Reading a nanobody interface on a bacterial SRPBCC family protein

The starting design is a 122-residue nanobody that sits across loops, strands and helices of a bacterial SRPBCC family protein. All structures and rankings here are computational predictions, and none has been checked by experiment.

Target sequence: MKTFDVQSVSIDKAAAAVFDFVSKPANLPKWTNAFERADDETADLVTPNGVAPIKLNTVTDADRGTVDWYMTFPDGSEGVSFSRVTPNGDNGAVYSFVLMAPPVPLEALEGTLSAQMELLANELISLKGQLEA

Starting design: QVQLQESGGGLVQPGGSLRLSCAASGFTGNVLVQSWVRQAPGEGREWVSAIYLRRDFAYYADSVKGRFTIARDNVKNTLYLLMDSLKSDDTAVYYCARLVRDDEEETYFNIWGQGTQVTVSS

Backbone model:
Amino acid sequence: MKTFDVQSVSIDKAAAAVFDFVSKPANLPKWTNAFERADDETADLVTPNGVAPIKLNTVTDADRGTVDWYMTFPDGSEGVSFSRVTPNGDNGAVYSFVLMAPPVPLEALEGTLSAQMELLANELISLKGQLEA
Amino acid sequence: QVQLQESGGGLVQPGGSLRLSCAASGFTGNVLVQSWVRQAPGEGREWVSAIYLRRDFAYYADSVKGRFTIARDNVKNTLYLLMDSLKSDDTAVYYCARLVRDDEEETYFNIWGQGTQVTVSS
Repeated sequence: MKTFDVQSVSIDKAAAAVFDFVSKPANLPKWTNAFERADDETADLVTPNGVAPIKLNTVTDADRGTVDWYMTFPDGSEGVSFSRVTPNGDNGAVYSFVLMAPPVPLEALEGTLSAQMELLANELISLKGQLEA
Repeated sequence: QVQLQESGGGLVQPGGSLRLSCAASGFTGNVLVQSWVRQAPGEGREWVSAIYLRRDFAYYADSVKGRFTIARDNVKNTLYLLMDSLKSDDTAVYYCARLVRDDEEETYFNIWGQGTQVTVSS
């Protein structure tokens, strides 16, 4: 049973610009399907069966290019996502994203993670498009 | 005032096909997700497929990938589910749903249809 996924996208934009964009929670709705709204403290997470208001802690390290998200759901359970912007020449970057197993019952884990992986693939394409436009 | 009405269900043999429709009337709100949900007797709900409207992304449950296709027609305000290669495990009541945002209350809620029965039997 898979408990994580790693995806990446190449972006024809300098790493500093990519980091500046992805490190701001308010930009999450611009490139993700998962977030309808986000700020420094909270977000609205969109699922097919509803919107979950969550606590959102965005932890960044500009020197390492990391942008990590720690989420607390209404039932008190927690989720995490990890990402990194890596320079790829002077005018390019690779953005990598580690999607961790969601805090759901074991019998629902594989299906939930599979849906999140498909969503992430689309979101990374959207991010590339936003930044290269 | 908003109503969703499913149609296109019925009895079909294994390997057959059906097209479900979900017509919406009286609704022009802020829609985030349109989805198909099924419920077999004695089972919980299963989100079969959904369209996230912001980026027009279609999701499918593993159990239906490659067999079902979700589509929408904004002019007719109708959501479709094209079901091919049907199996007995697909027997269920199929509901359409819309996840909407109430801008004034800054809240979200689902609007549900009444459901249409799909029965796959040999």

Numbering is sequential along each chain and follows no antibody scheme. The binder's W47, A50 and Y52 surround target P48, in a loop that CDR3 also reaches through L99 and N110. In CDR2, R54 and R55 hydrogen-bond to the target backbone between P29 and F35, while F57 and Y59 rest on the target helix that carries A115 and L119. Binder residues L32 and Y108 lie against the target's strands, around E36. Each design is made from the best so far, called the template, and compared with it.

The first design carries F57Y in CDR2, and it ranks lower than the start. The phenylalanine lies against target E118, L119 and N122. Tyrosine adds only a hydroxyl, which may be hard to accommodate against this helix, but the new design cannot be placed reliably, so the cause remains uncertain.

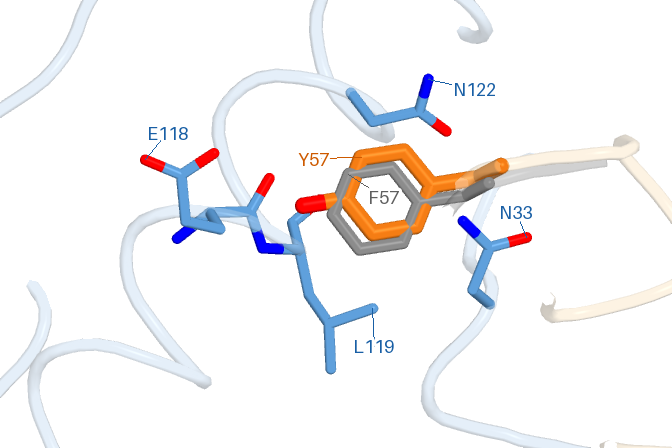
F57Y beside target N33, E118, L119 and N122, with the old side chain in gray, the new one in orange and target residues in blue. Here and below, any dashes link polar atoms that lie close in one sampled model; the description keeps to bonds found in a majority of the models.

N110L, in CDR3, outperforms the template by a wide margin in silico. The asparagine hydrogen-bonds to the backbone of target N49, whereas leucine rests against that residue. Elsewhere, binder R55 loses its hydrogen bond to target S126. A polar group must shed water to enter an interface, so nonpolar contact may be the better bargain here. This design becomes the template.

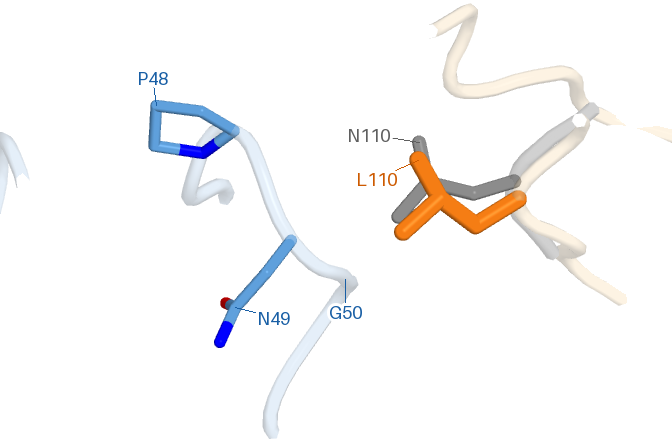
N110L with target P48, N49 and G50.

With S35R+R101S, the design ranks lower. In CDR1, S35 only grazes target P48, while R35 presses on it and hydrogen-bonds to target N49. However, binder W47 loses contact with both residues, and the CDR3 edit removes a salt bridge from R101 to target E36. The new arginine may crowd out the tryptophan, though either edit could be responsible.

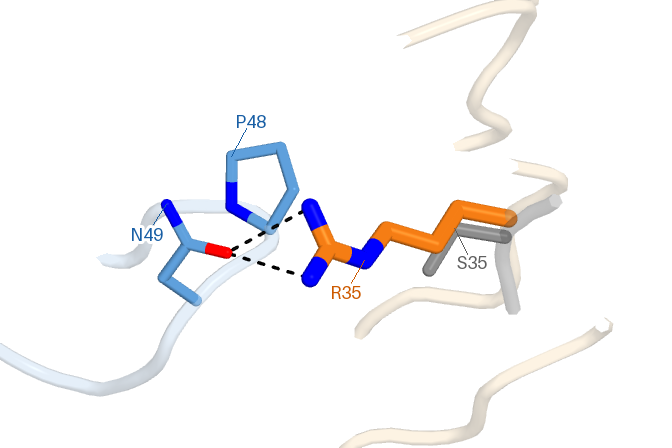
S35R with target P48 and N49.

N30R+R54K ranks higher and is carried forward as the template. In CDR1, N30 has no lasting contact, but R30 forms a salt bridge with target E36. In CDR2, position 54 gives up its own bridge to E36, and the lysine hydrogen-bonds to the backbone of target T32 and F35 as well as P29. This suggests a useful division of labor, with arginine pairing with the acid and lysine's compact charged tip sitting among backbone carbonyls. Neither edit can be credited alone.

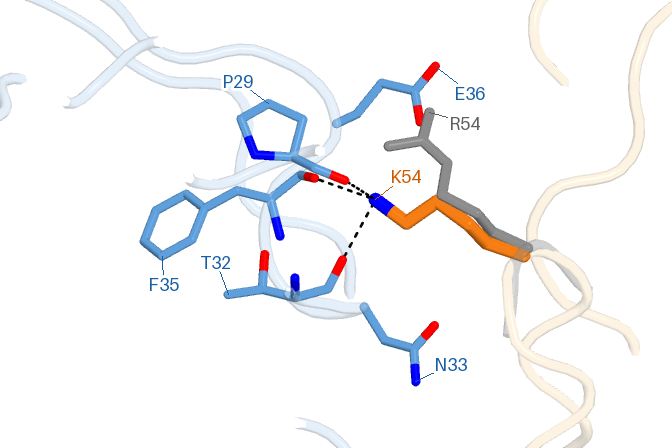
R54K with target P29, T32, N33, F35 and E36.

The design with R30K+L32R underperforms badly in silico. K30 does not keep the salt bridge to target E36, which passes to R32, a CDR1 position where leucine had only brushed the target. Binder R55 also loses its hold on target N33, and binder L99 parts from target V51. A bridge to the same acid is evidently not enough, perhaps because making it from here unsettles the neighboring loops.

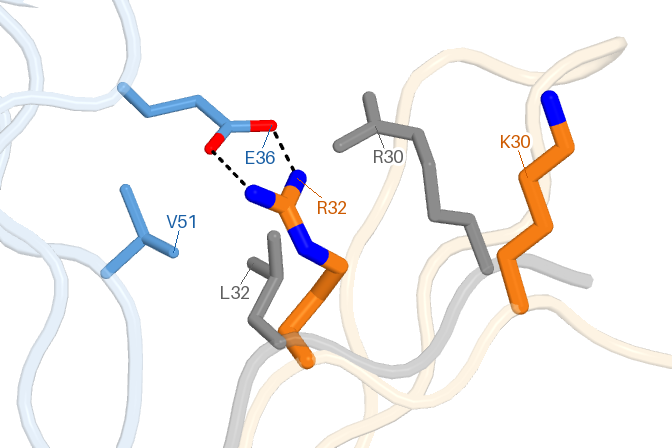
L32R and R30K with target E36 and V51.

A50M, in CDR2, ranks below the template. Both alanine and methionine touch target P48, but with methionine present, binder V33 and Y52 no longer do. The long side chain probably takes up room that its neighbors need around the proline.

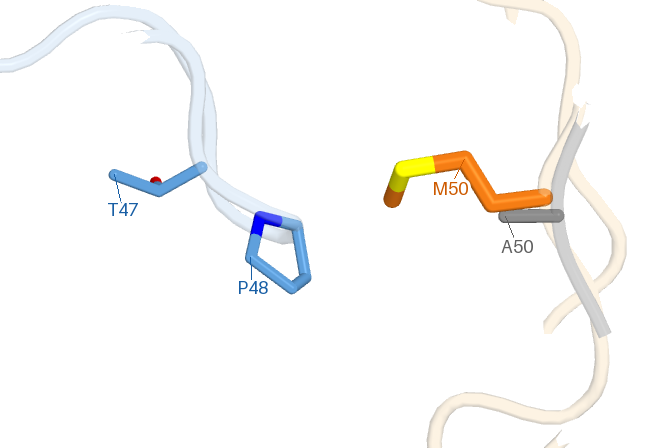
A50M with target T47 and P48.

K54R+L110H underperforms in silico. R54 regains its salt bridge to target E36 but lacks lysine's hydrogen bond to the backbone of target T32. H110 still lies against target N49 and adds a hydrogen bond to the backbone of target P48. The added polar contacts may not repay the cost of shedding water, although this design cannot apportion the loss between its edits.

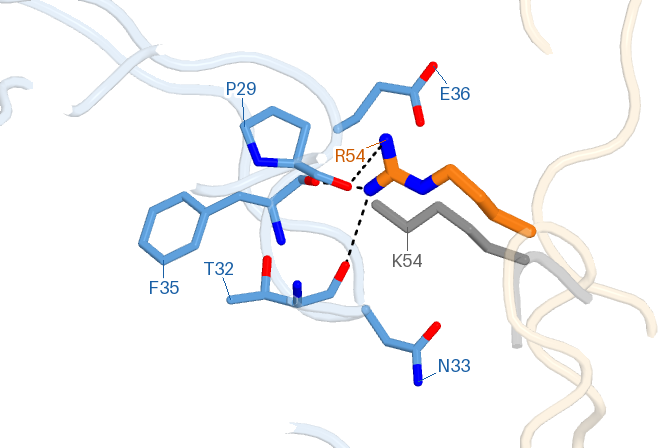
K54R with target P29, T32, N33, F35 and E36.

Y59G leaves the ranking about where it was. The CDR2 tyrosine leans on target A115, and glycine keeps no stable contact, while binder D62 picks up a hydrogen bond to target S114. Either the ring contributes little or small adjustments make up for it. The template keeps Y59.

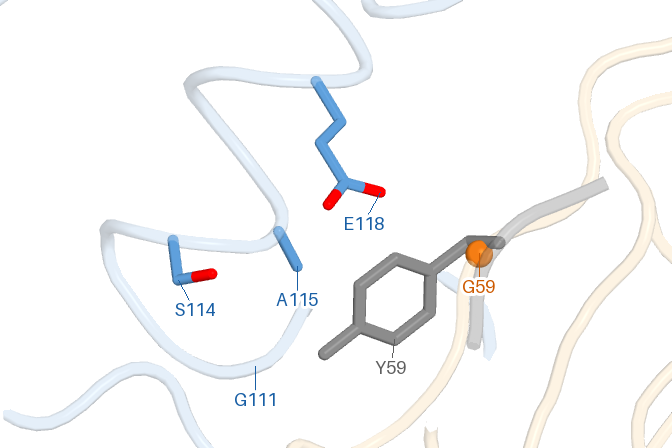
Y59G with target G111, S114, A115 and E118.

With R55V, the design ranks lower. The arginine hydrogen-bonds to target S126 and the backbone of target K30, and it lies along target W31 and N33. Valine touches only N33. A short, branched side chain has neither the reach nor the hydrogen-bond donors of arginine, which likely explains the drop.

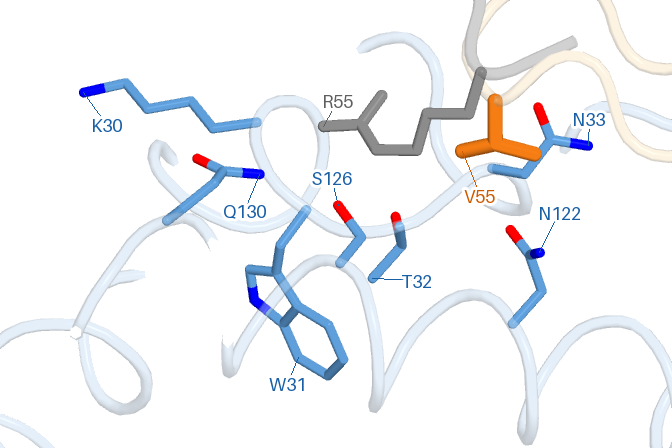
R55V with target residues including K30, W31, N33 and S126.

K54R+L110N ranks far below the template. R54 again trades the backbone bond at target T32 for a salt bridge to target E36, and N110 replaces leucine's contact with target N49 by a hydrogen bond to its backbone. This design differs from K54R+L110H only at position 110, and it falls further. Together with N110L, that suggests a small polar amide suits the site poorly, with histidine perhaps preserving some of the surface contact that leucine offers.

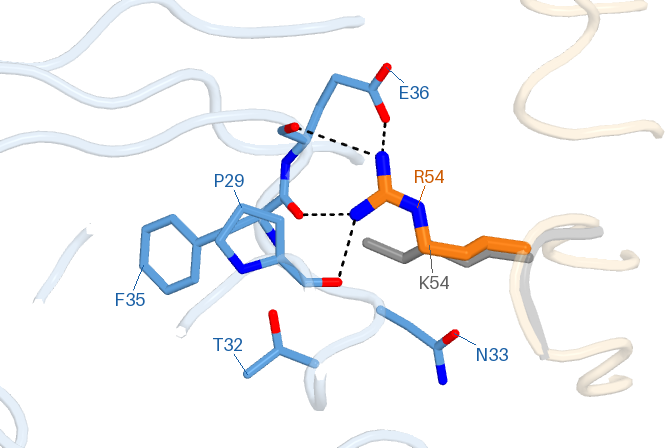
K54R beside target P29, T32, N33, F35 and E36.

G29F+Q34L performs about the same as the template in silico and is not kept. Neither CDR1 position holds a contact with the target before or after. Nearby, binder L32 gains contact with target E36 and V46, but the added hydrophobic side chains find no target partner themselves.

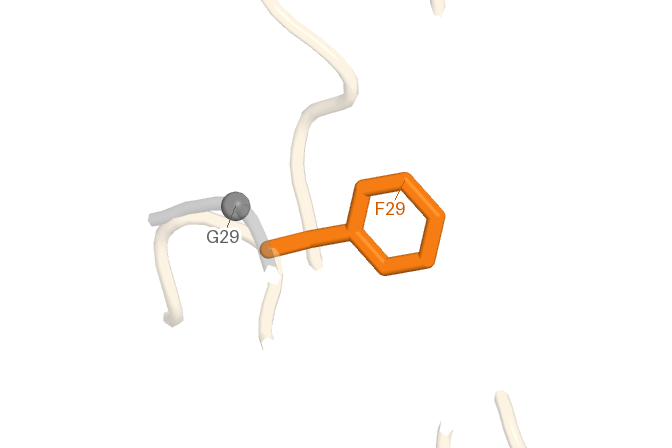
G29F, with no target residue close enough to be drawn.

Y59W ranks roughly level with the template, which stays unchanged. Tryptophan rests on target A115 just as tyrosine does. Since both removing and enlarging the ring make little difference, position 59 appears to be a tolerant part of the interface.

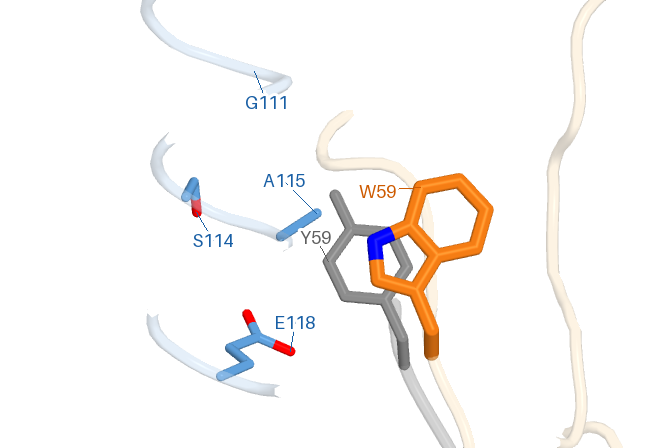
Y59W with target G111, S114, A115 and E118.

The pair R30Y+L32Y underperforms in silico. Y30 loses the salt bridge to target E36, while Y32 lies against that glutamate and hydrogen-bonds to it. Binder R55 slips from target N33, and binder Y108 loses its hydrogen bond to target D44. As with R30K+L32R, losing R30 and enlarging residue 32 go together with a shift at R55, and either change could be the costly one.

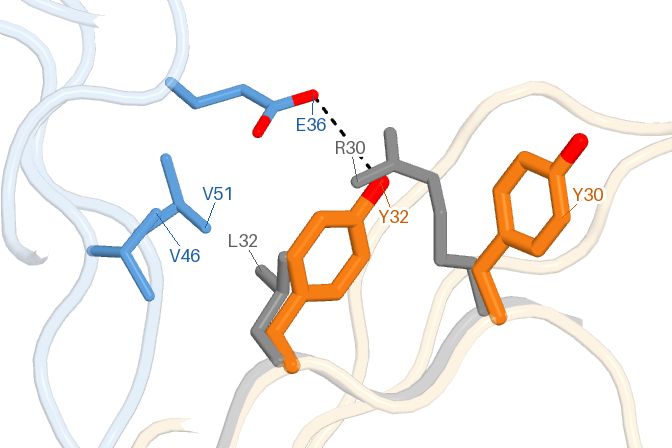
L32Y and R30Y with target E36, V46 and V51.

Y52H+Y108L ranks far lower. In the template, Y52 of CDR2 spans target N33, V46, P48 and L119, while Y108 of CDR3 covers target E36, D44 and V51 and hydrogen-bonds to D44. Tyrosine suits such mixed surfaces because it combines a broad ring with a polar tip. The edited binder has no trustworthy predicted placement, so its contacts cannot be read, but at least one of these rings is probably an anchor.

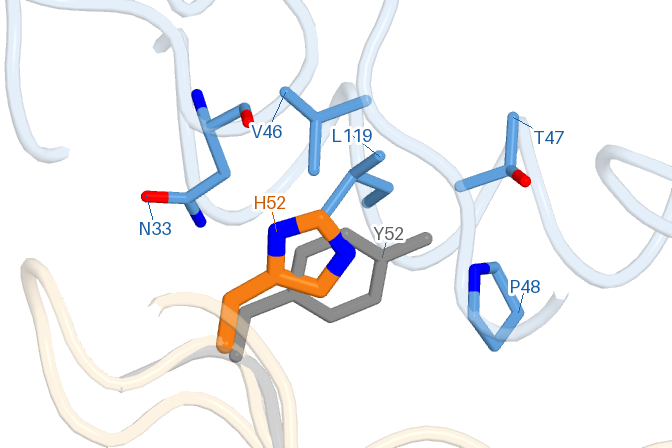
Y52H with target N33, V46, T47, P48 and L119.

A50V+F109S outperforms the template in silico and takes its place. Valine keeps alanine's contact with target P48. Binder Y52 leaves that proline and gains a hydrogen bond to the backbone of target V46, while binder L32 reaches V46 and binder Y59 reaches target L119. Position 109, in CDR3, has no persistent target contact with either side chain. Valine may fill a space that methionine overfills, but an indirect effect of serine on CDR3 is also possible.

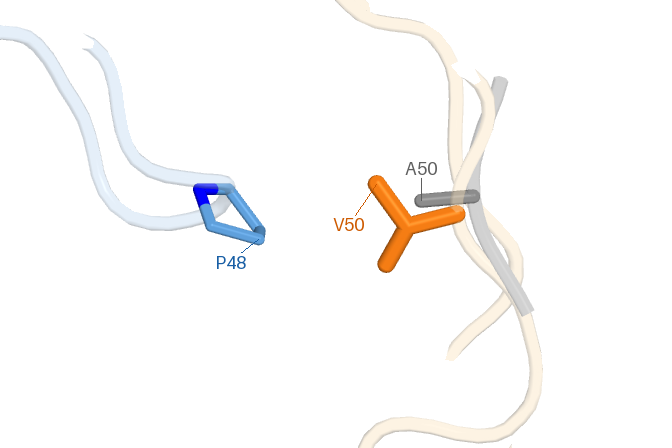
A50V with target P48.

With V50A+R55I, the design ranks lower than this new template. Alanine still touches target P48. Isoleucine keeps only target N33, giving up arginine's contacts with target K30, W31 and S126. The resemblance to R55V points to position 55, though the smaller residue at 50 may contribute.

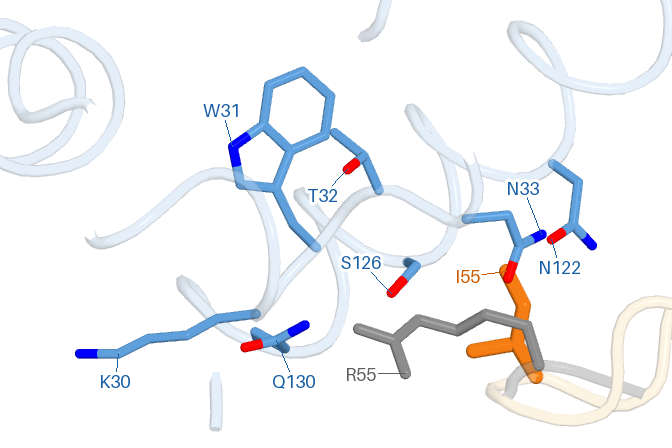
R55I with target residues including K30, W31, N33 and S126.

A58K+Y108Q underperforms the template in silico. Position 58 in CDR2 makes no stable target contact as alanine or lysine. Q108 still touches target V51 but loses the tyrosine's contacts with target E36 and D44, and binder Y52 loses its hydrogen bond to target V46. A flexible amide seems a poor substitute for the ring, although an indirect cost from the lysine cannot be excluded.

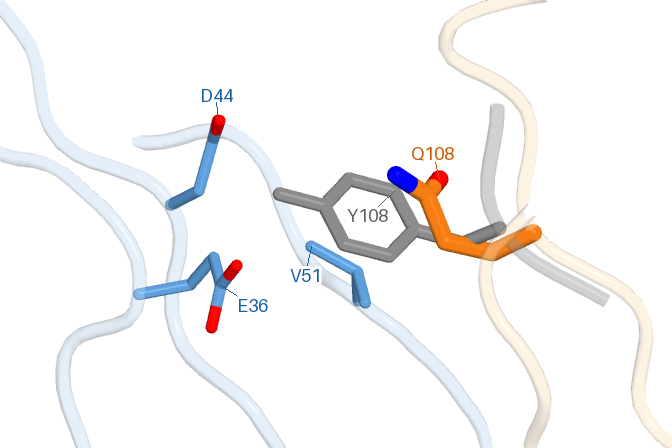
Y108Q with target E36, D44 and V51.

L99I, in CDR3, ranks about even with the template and is not adopted. Leucine touches target G50 and V51, whereas isoleucine touches only G50, and binder L32 gains contact with target E36. The site seems to accept either branching pattern.

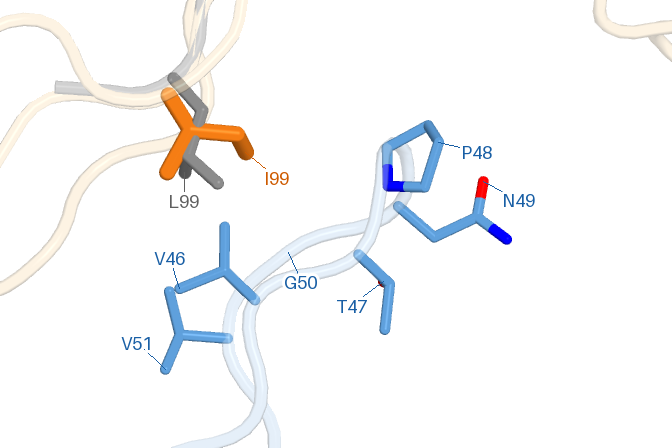
L99I with the target stretch from V46 to V51.

The best design overall is the template produced by A50V+F109S. It carries N30R+A50V+R54K+F109S+N110L relative to the start, ranks far higher than the start, and has a confidently predicted interface.

Final design: QVQLQESGGGLVQPGGSLRLSCAASGFTGRVLVQSWVRQAPGEGREWVSVIYLKRDFAYYADSVKGRFTIARDNVKNTLYLLMDSLKSDDTAVYYCARLVRDDEEETYSLIWGQGTQVTVSS

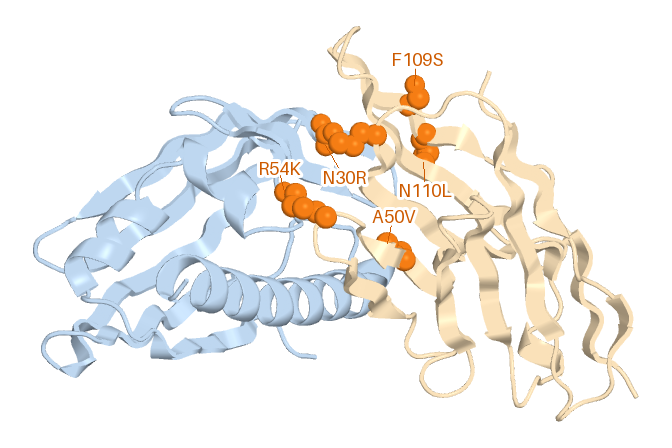
The whole final complex, with the target in pale blue, the binder in pale orange and the side chains that differ from the start as orange spheres.

Against this target, the predictions favor moderately sized nonpolar side chains around the target's P48 and N49. Leucine at binder position 110 has the clearest support, and valine at 50 is favored in company with S109. They also favor keeping the binder's aromatic contacts: W47 on that same loop, Y52 between target V46 and L119, F57 on the helix, and Y108 over target D44 and V51. On the polar side, they favor the long reach of binder R55 toward target K30 and S126, and the pairing of binder R30, at target E36, with binder K54, against the target backbone.

The predictions disfavor methionine at binder position 50, tyrosine at 57, short branched residues at 55 and asparagine at 110. Paired edits that replace Y108, or that remove R30 while enlarging residue 32, also rank lower. Position 59 leaves room for variation, and 99 accepts leucine or isoleucine. An added hydrogen bond or salt bridge does not by itself improve predicted binding, so each is best judged alongside the contacts it displaces.